A protein surface made largely of loops poses a mixed chemical problem: nonpolar side chains lie among charges and exposed backbone groups, and a binder must compensate for the water it displaces from the polar ones. Here that surface belongs to a pyridoxamine 5'-phosphate oxidase N-terminal domain-containing protein from Eubacteriales, and the binder is a nanobody. All structures and binding effects below are computed, not measured.

Target: MPRLNSEIQGIFSKQDVFPVATAALDGTPNVVPMSFVKVLDEESLLIVDNFMNKTRKNLEANPVMAVSIWDLQSGKSYQIKGKTTFVDSGKIFDDARAWVVEKMPILQPKAAVILKVEKIYNCSPGPNIGQEV

Starting nanobody: QVQLQESGGGLVQAGGSLRLTCALSERPESFAALGWFRQPPGKEREFVASLRWSYGSAHYTDSVKGRFTISRDNAENTLYLQMNSLKTEDTAVYYCAAPGARNLFTKDRKLYWGQGTQVTVSS

Predicted complex (target, then binder):
């Protein structure tokens, strides 16, 4: 299992909006911007968003997701891919809801998504572009 | 910036009803979450209800579920809170809230508030 190293975790802490991709079972893509994305641990991301209509439908039928990250200062860029599960109760969900509500109390999420990281691809310009990290 | 003006508060007996109105100075974004908060005497402001402007899906704090209904009128740019079966614990200043335009996609966005309308529920 690839791990989210300190460089990648640093990008997540600096980036405000994340392109998040999902797909229907027939392959139709969906890409939306999401604001509440953070590292949960070295193997997982936490995603909470109140705009997940089509994203939710895709994930319920096809639990795969990709997240794009970049650092303008270093020029480093990565694609994080993996499988998702929904959580709607318990400590992880309670902490996720508290995090969102603290930042924007008018948002009241009913669920969060955990992305278990399976692949990390280098998207940075250079000799290793497109390669698995 | 969107400006918010609440009205419809007043004095009502326990068990009674009130309808609060929030006039918005401009049309909210389709994905905006708008809502009502209240500040009981001597307490901090607390969440009451919210909805997404275009989709109408609503969220409520537990203490008001089944008694309060949040809704909106797109043509009048107006948010409503229908409050039924009022209790003395519902006594508070009620505030309408909305996010700033174009701030929906950042972690550091701010809520903008109206001036508030007093609701007093007597026994």

Numbering is sequential along each chain and follows no antibody scheme. Each variant is built on and compared with the reference, the best design so far.

## Variant 1: L111R

The predicted consequence of L111R for complex formation is a large loss. Binder Leu111, in CDR3, rests against target Met104, Pro105 and Ile106; with arginine, no reliable pose emerges. A long cationic side chain probably fits this nonpolar stretch poorly. Leucine stays.

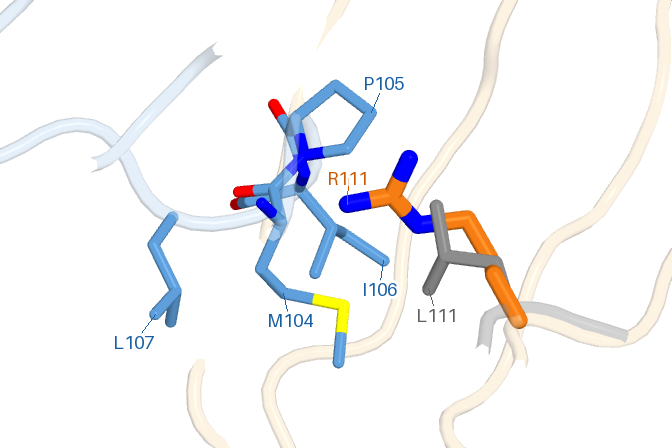
L111R overlaid on the reference pose, with the old side chain gray, the new one orange and target Met104 to Leu107 blue. Dashes in these pictures mark polar contacts in a single prediction; the text follows the consensus of the predictions, so the two can differ.

## Variant 2: L111F

L111F is flagged for a possible loss of predicted affinity. The complex becomes uncertain, leaving no dependable counterpart to leucine's packing. Phenylalanine is also nonpolar, so size or shape seems to matter here. The reference stands.

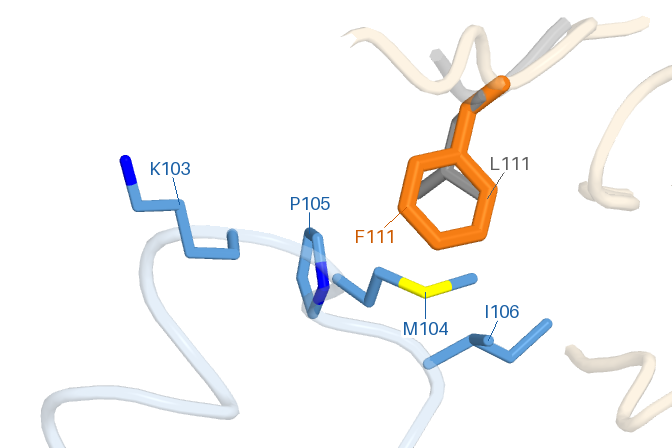
L111F beside target Lys103, Met104, Pro105 and Ile106.

## Variant 3: F31N, L34Q, D108E

Per the model, F31N, L34Q and D108E together probably lower affinity. Binder Leu34 in CDR1 grazes target Ile106, while the other two positions lack steady contacts. The variant has no convincing pose, and the contacts do not explain why. None is kept.

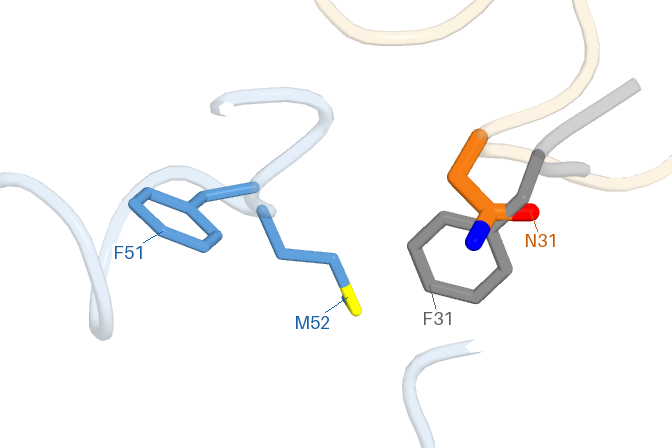
F31N with target Phe51 and Met52.

## Variant 4: D108E, K110S

For D108E with K110S, the computed consequence is a large loss of binding. Binder Asp108 has no stable target partner, and binder Lys110 only brushes target Met104, yet the variant cannot be placed reliably. These residues may help shape CDR3, and both originals stay.

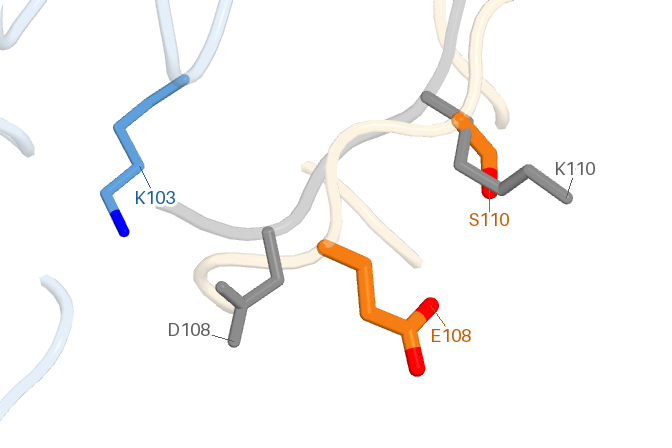
K110S and D108E with target Lys103.

## Variant 5: S50N, P99L

S50N with P99L is flagged for a possible gain in predicted affinity. In CDR2, binder Ser50 hydrogen-bonds to the backbone of target Ile106; the longer asparagine also reaches that of Leu107. In CDR3, proline scarcely meets target Met104, whereas leucine lies against Met104, Ile106 and Leu107.

Elsewhere, binder Ala32 and Leu104 gain contact with target Phe51, binder Ser54 bonds to the backbone of target Asn50, and binder Arg109 leaves target Phe36. Both backbone pairing and nonpolar burial could contribute. The pair enters the reference.

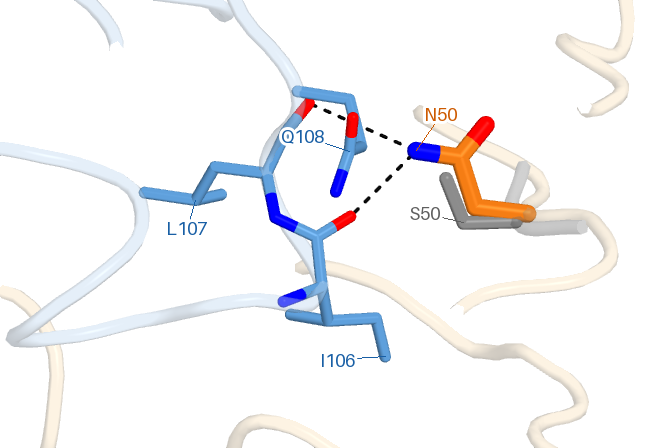
S50N beside target Ile106, Leu107 and Gln108.

## Variant 6: N50F

According to the model, N50F probably lowers affinity sharply. Phenylalanine cannot make asparagine's hydrogen bonds to the backbone of target Ile106 and Leu107, and its ring may crowd that loop. No dependable pose results, so asparagine stays.

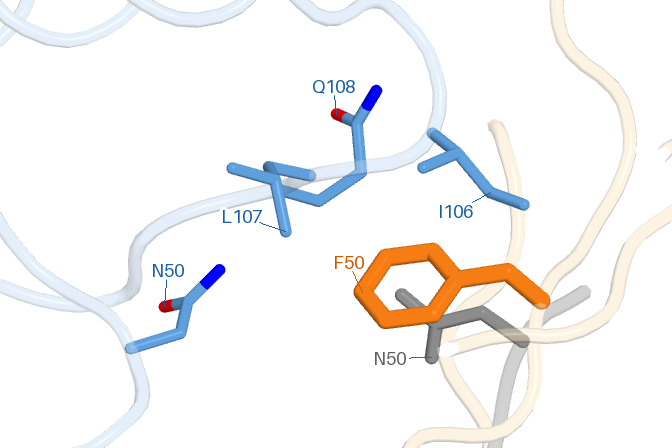
N50F with target Asn50, Ile106, Leu107 and Gln108.

## Variant 7: R52V, K110R, L111E

R52V, K110R and L111E together make essentially no difference to predicted binding. Binder Arg52 in CDR2 sits near the like charge of target Lys110; valine instead touches target Phe51. Binder position 110 loses its faint contact with target Met104.

Binder Glu111 keeps leucine's packing partners and adds a hydrogen bond to the backbone of target Ile106, so a charge can apparently be accommodated there. Gains and costs may cancel. The reference is unchanged.

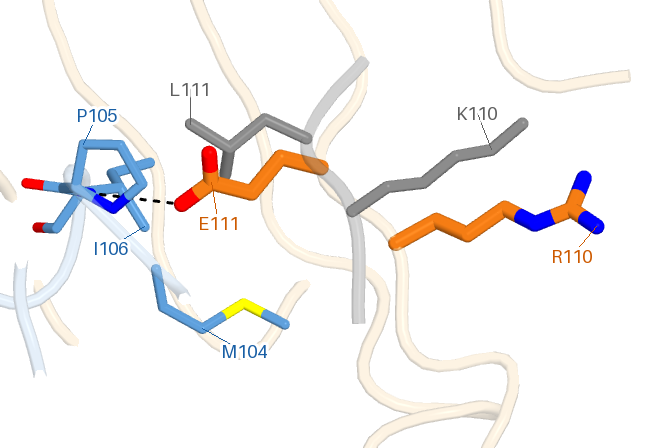
L111E and K110R with target Met104, Pro105 and Ile106.

## Variant 8: G35R

G35R is flagged for a possible large loss of predicted affinity. Binder Gly35 in CDR1 lies just within reach of target Ile106, and arginine leaves the pose unresolved. There is probably too little room for so large a side chain. Glycine stays.

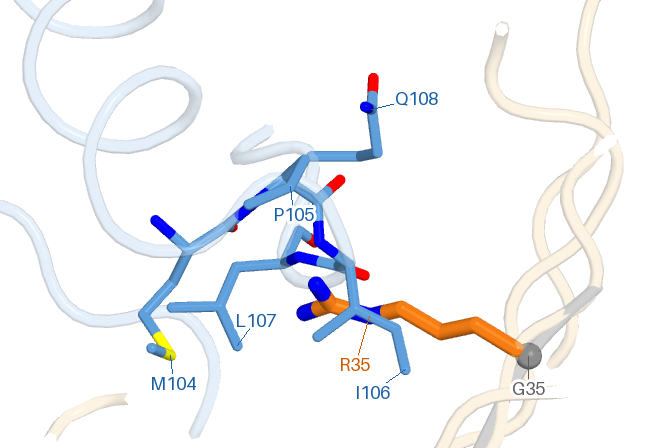
G35R overlaid on the reference pose, with target Met104 to Gln108.

## Variant 9: R52I

Per the model, R52I probably boosts affinity. A positive charge near target Lys110 gives way to a branched hydrocarbon against target Phe51 and Leu107, suggesting both less repulsion and better burial. Binder Arg109 regains target Phe36, although binder Asn50 and Leu99 lose their contacts with target Leu107. This variant becomes the reference.

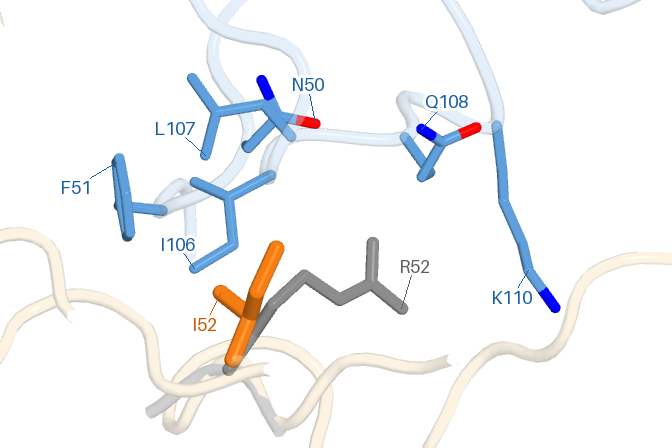
R52I among target Phe51, Leu107, Lys110 and their neighbors.

## Variant 10: A97W, L99V, R109V

The predicted consequence of A97W, L99V and R109V, all in CDR3, is a large loss of binding. In the reference, the alanine grazes target Ile106, the leucine covers target Met104 and Ile106, and the arginine engages target Phe36 and the Ser35 backbone. The variant has no trustworthy pose. Crowding or lost reach could be responsible, and all three are dropped.

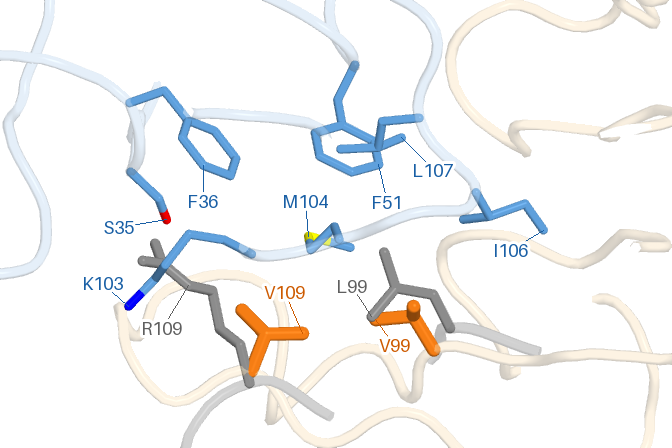
R109V and L99V with target residues including Ser35, Phe36, Met104 and Ile106.

## Variant 11: H59E, K107H, K110V

H59E, K107H and K110V are flagged for a possible steep fall in predicted affinity. Binder His59 lightly touches target Gln108 and Lys110, binder Lys107 meets target Asp16, and binder Lys110 skims target Met104. After replacement, the complex is ill defined. Losing the lysine beside aspartate is one plausible cost, though it is not isolated. The reference stands.

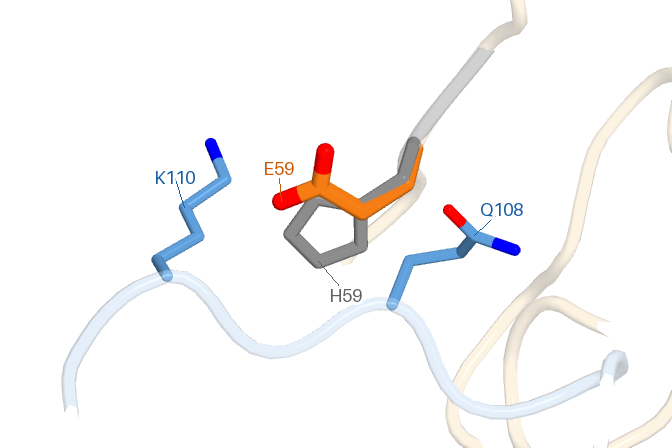
H59E overlaid on the reference pose, with target Gln108 and Lys110.

## Variant 12: A98L, L104W

In the model, A98L with L104W probably lowers affinity greatly. Their own contacts persist: binder position 98 grazes target Ile106, and binder position 104 touches target Phe51 while its backbone bonds to target Ser35. However, binder Ala32 and Ser54 lose target Phe51, and binder Tyr55 loses target Asn50. Added CDR3 bulk may displace the neighboring loops. Neither is kept.

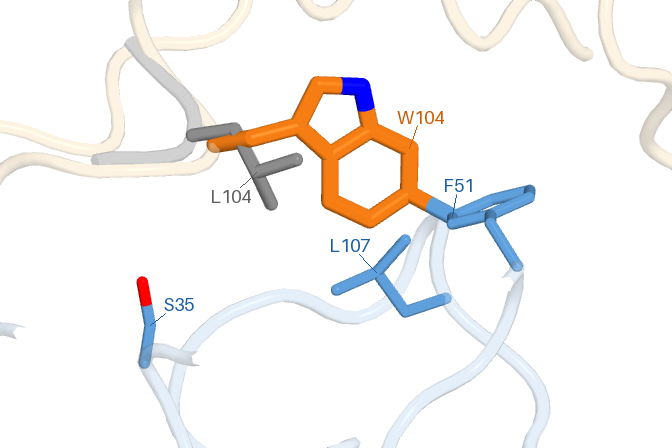
L104W with target Ser35, Phe51 and Leu107.

## Variant 13: Y55S, A58T, R109P

For Y55S, A58T and R109P, the computed consequence is a gain in binding. Binder Tyr55 lies against target Asn50, whereas serine only brushes target Asn53. Binder position 58, previously without a steady contact, now bonds through its backbone to target Lys110, which also gains a hydrogen bond with binder Ser57. Proline trades arginine's contacts with target Ser35 and Phe36 for target Met104.

Binder Ser54 stops packing against target Phe51, and binder Leu104 loses its bond to target Ser35. A resettled CDR2 may outweigh these losses, but no single replacement can be credited. All three enter the reference.

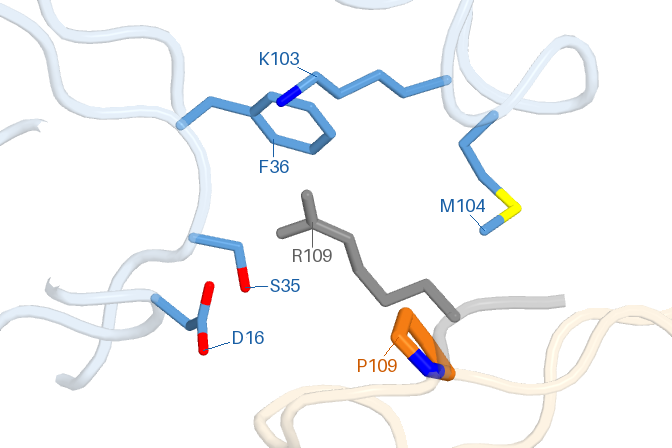
R109P with target Asp16, Ser35, Phe36, Lys103 and Met104.

## Variant 14: A33W

A33W is flagged for a possible large loss of predicted affinity. Binder Ala33 in CDR1 touches target Ile106, and tryptophan adds target Asn50, Phe51 and Leu107. Yet binder Ile52 and Ser54 lose their interactions with target Phe51, and binder Ser57 its bond to target Lys110. The ring seemingly wedges CDR2 away. Alanine stays.

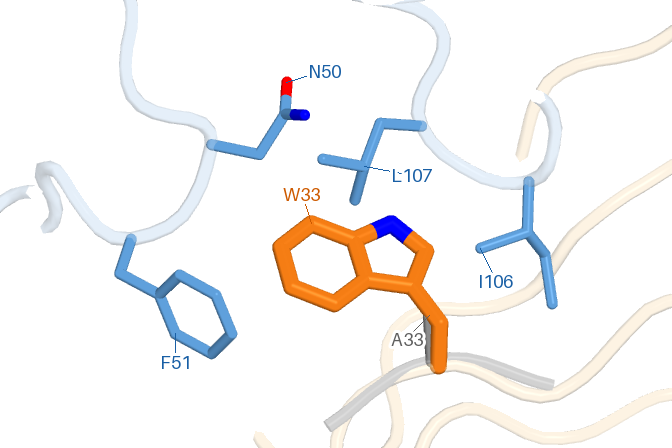
A33W among target Asn50, Phe51, Ile106 and Leu107.

## Variant 15: S57R, L99F

Per the model, S57R with L99F probably lowers affinity. Arginine exchanges serine's bond to target Lys110 for a salt bridge with target Asp49 and a bond to the Met52 backbone, but approaches the like charge of target Arg56. Phenylalanine keeps target Met104 and gains Phe51 while giving up Ile106 and Leu107. Repulsion or lost packing could explain the result. Both are discarded.

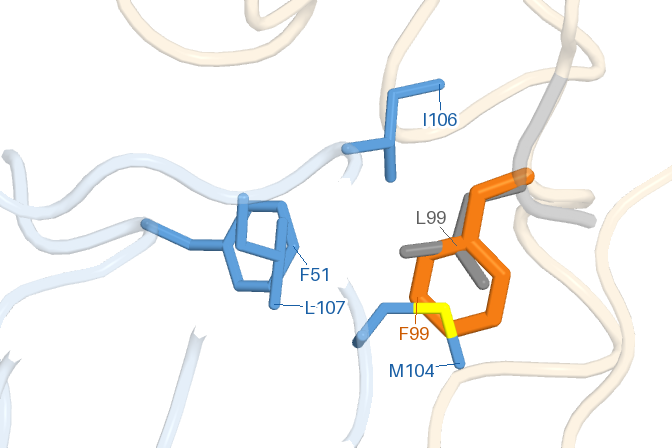
L99F with target Phe51, Met104, Ile106 and Leu107.

## Variant 16: S57K

S57K makes no appreciable difference to predicted binding. Lysine finds no steady partner, and target Lys110 loses its hydrogen bonds to binder positions 57 and 58. New packing of binder His59 against target Lys110, and of binder Phe105 against target Met52, may compensate. Serine stays.

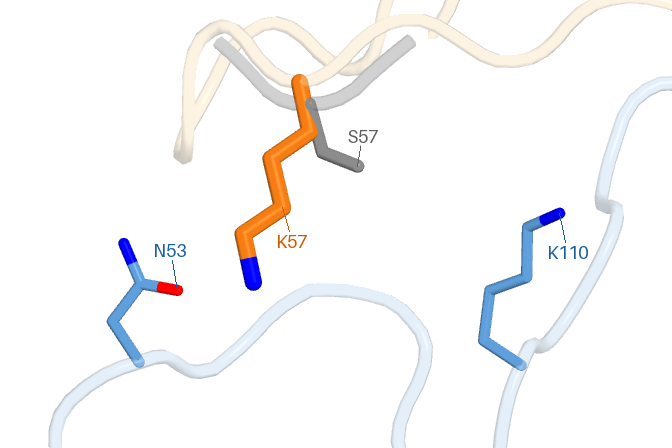
S57K with target Asn53 and Lys110.

## What the predictions favor

The best design is variant 13, carrying S50N, R52I, Y55S, A58T, P99L and R109P. It is predicted to bind far better than the start, with moderate confidence in the modelled interface.

Final nanobody: QVQLQESGGGLVQAGGSLRLTCALSERPESFAALGWFRQPPGKEREFVANLIWSSGSTHYTDSVKGRFTISRDNAENTLYLQMNSLKTEDTAVYYCAALGARNLFTKDPKLYWGQGTQVTVSS

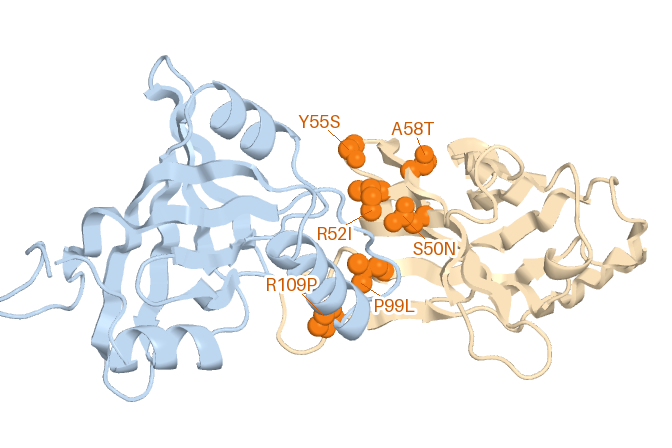
The final complex, with the target pale blue, the binder pale orange and side chains that differ from the start as orange spheres.

The predictions favor close nonpolar cover of target Met104 to Leu107, supplied by binder Ala33, Phe37, Leu99, Pro109 and Leu111, and of target Phe51, supplied by binder Ala32, Ile52 and Leu104. At binder position 52, isoleucine is preferred to arginine.

Polar groups complete the favored interface. Binder Asn50 and Ser54 pair with target backbone, and binder Lys107 forms a salt bridge with target Asp16. Binder Ser57 and the Thr58 backbone engage target Lys110, although those bonds appear replaceable.

The predictions disfavor bulky replacements at binder positions 33, 35, 50 and 111 and, less certainly because they come in combinations, at 97 to 99 and 104. They favor modest side chains that fit the target's loops while leaving neighboring contacts intact.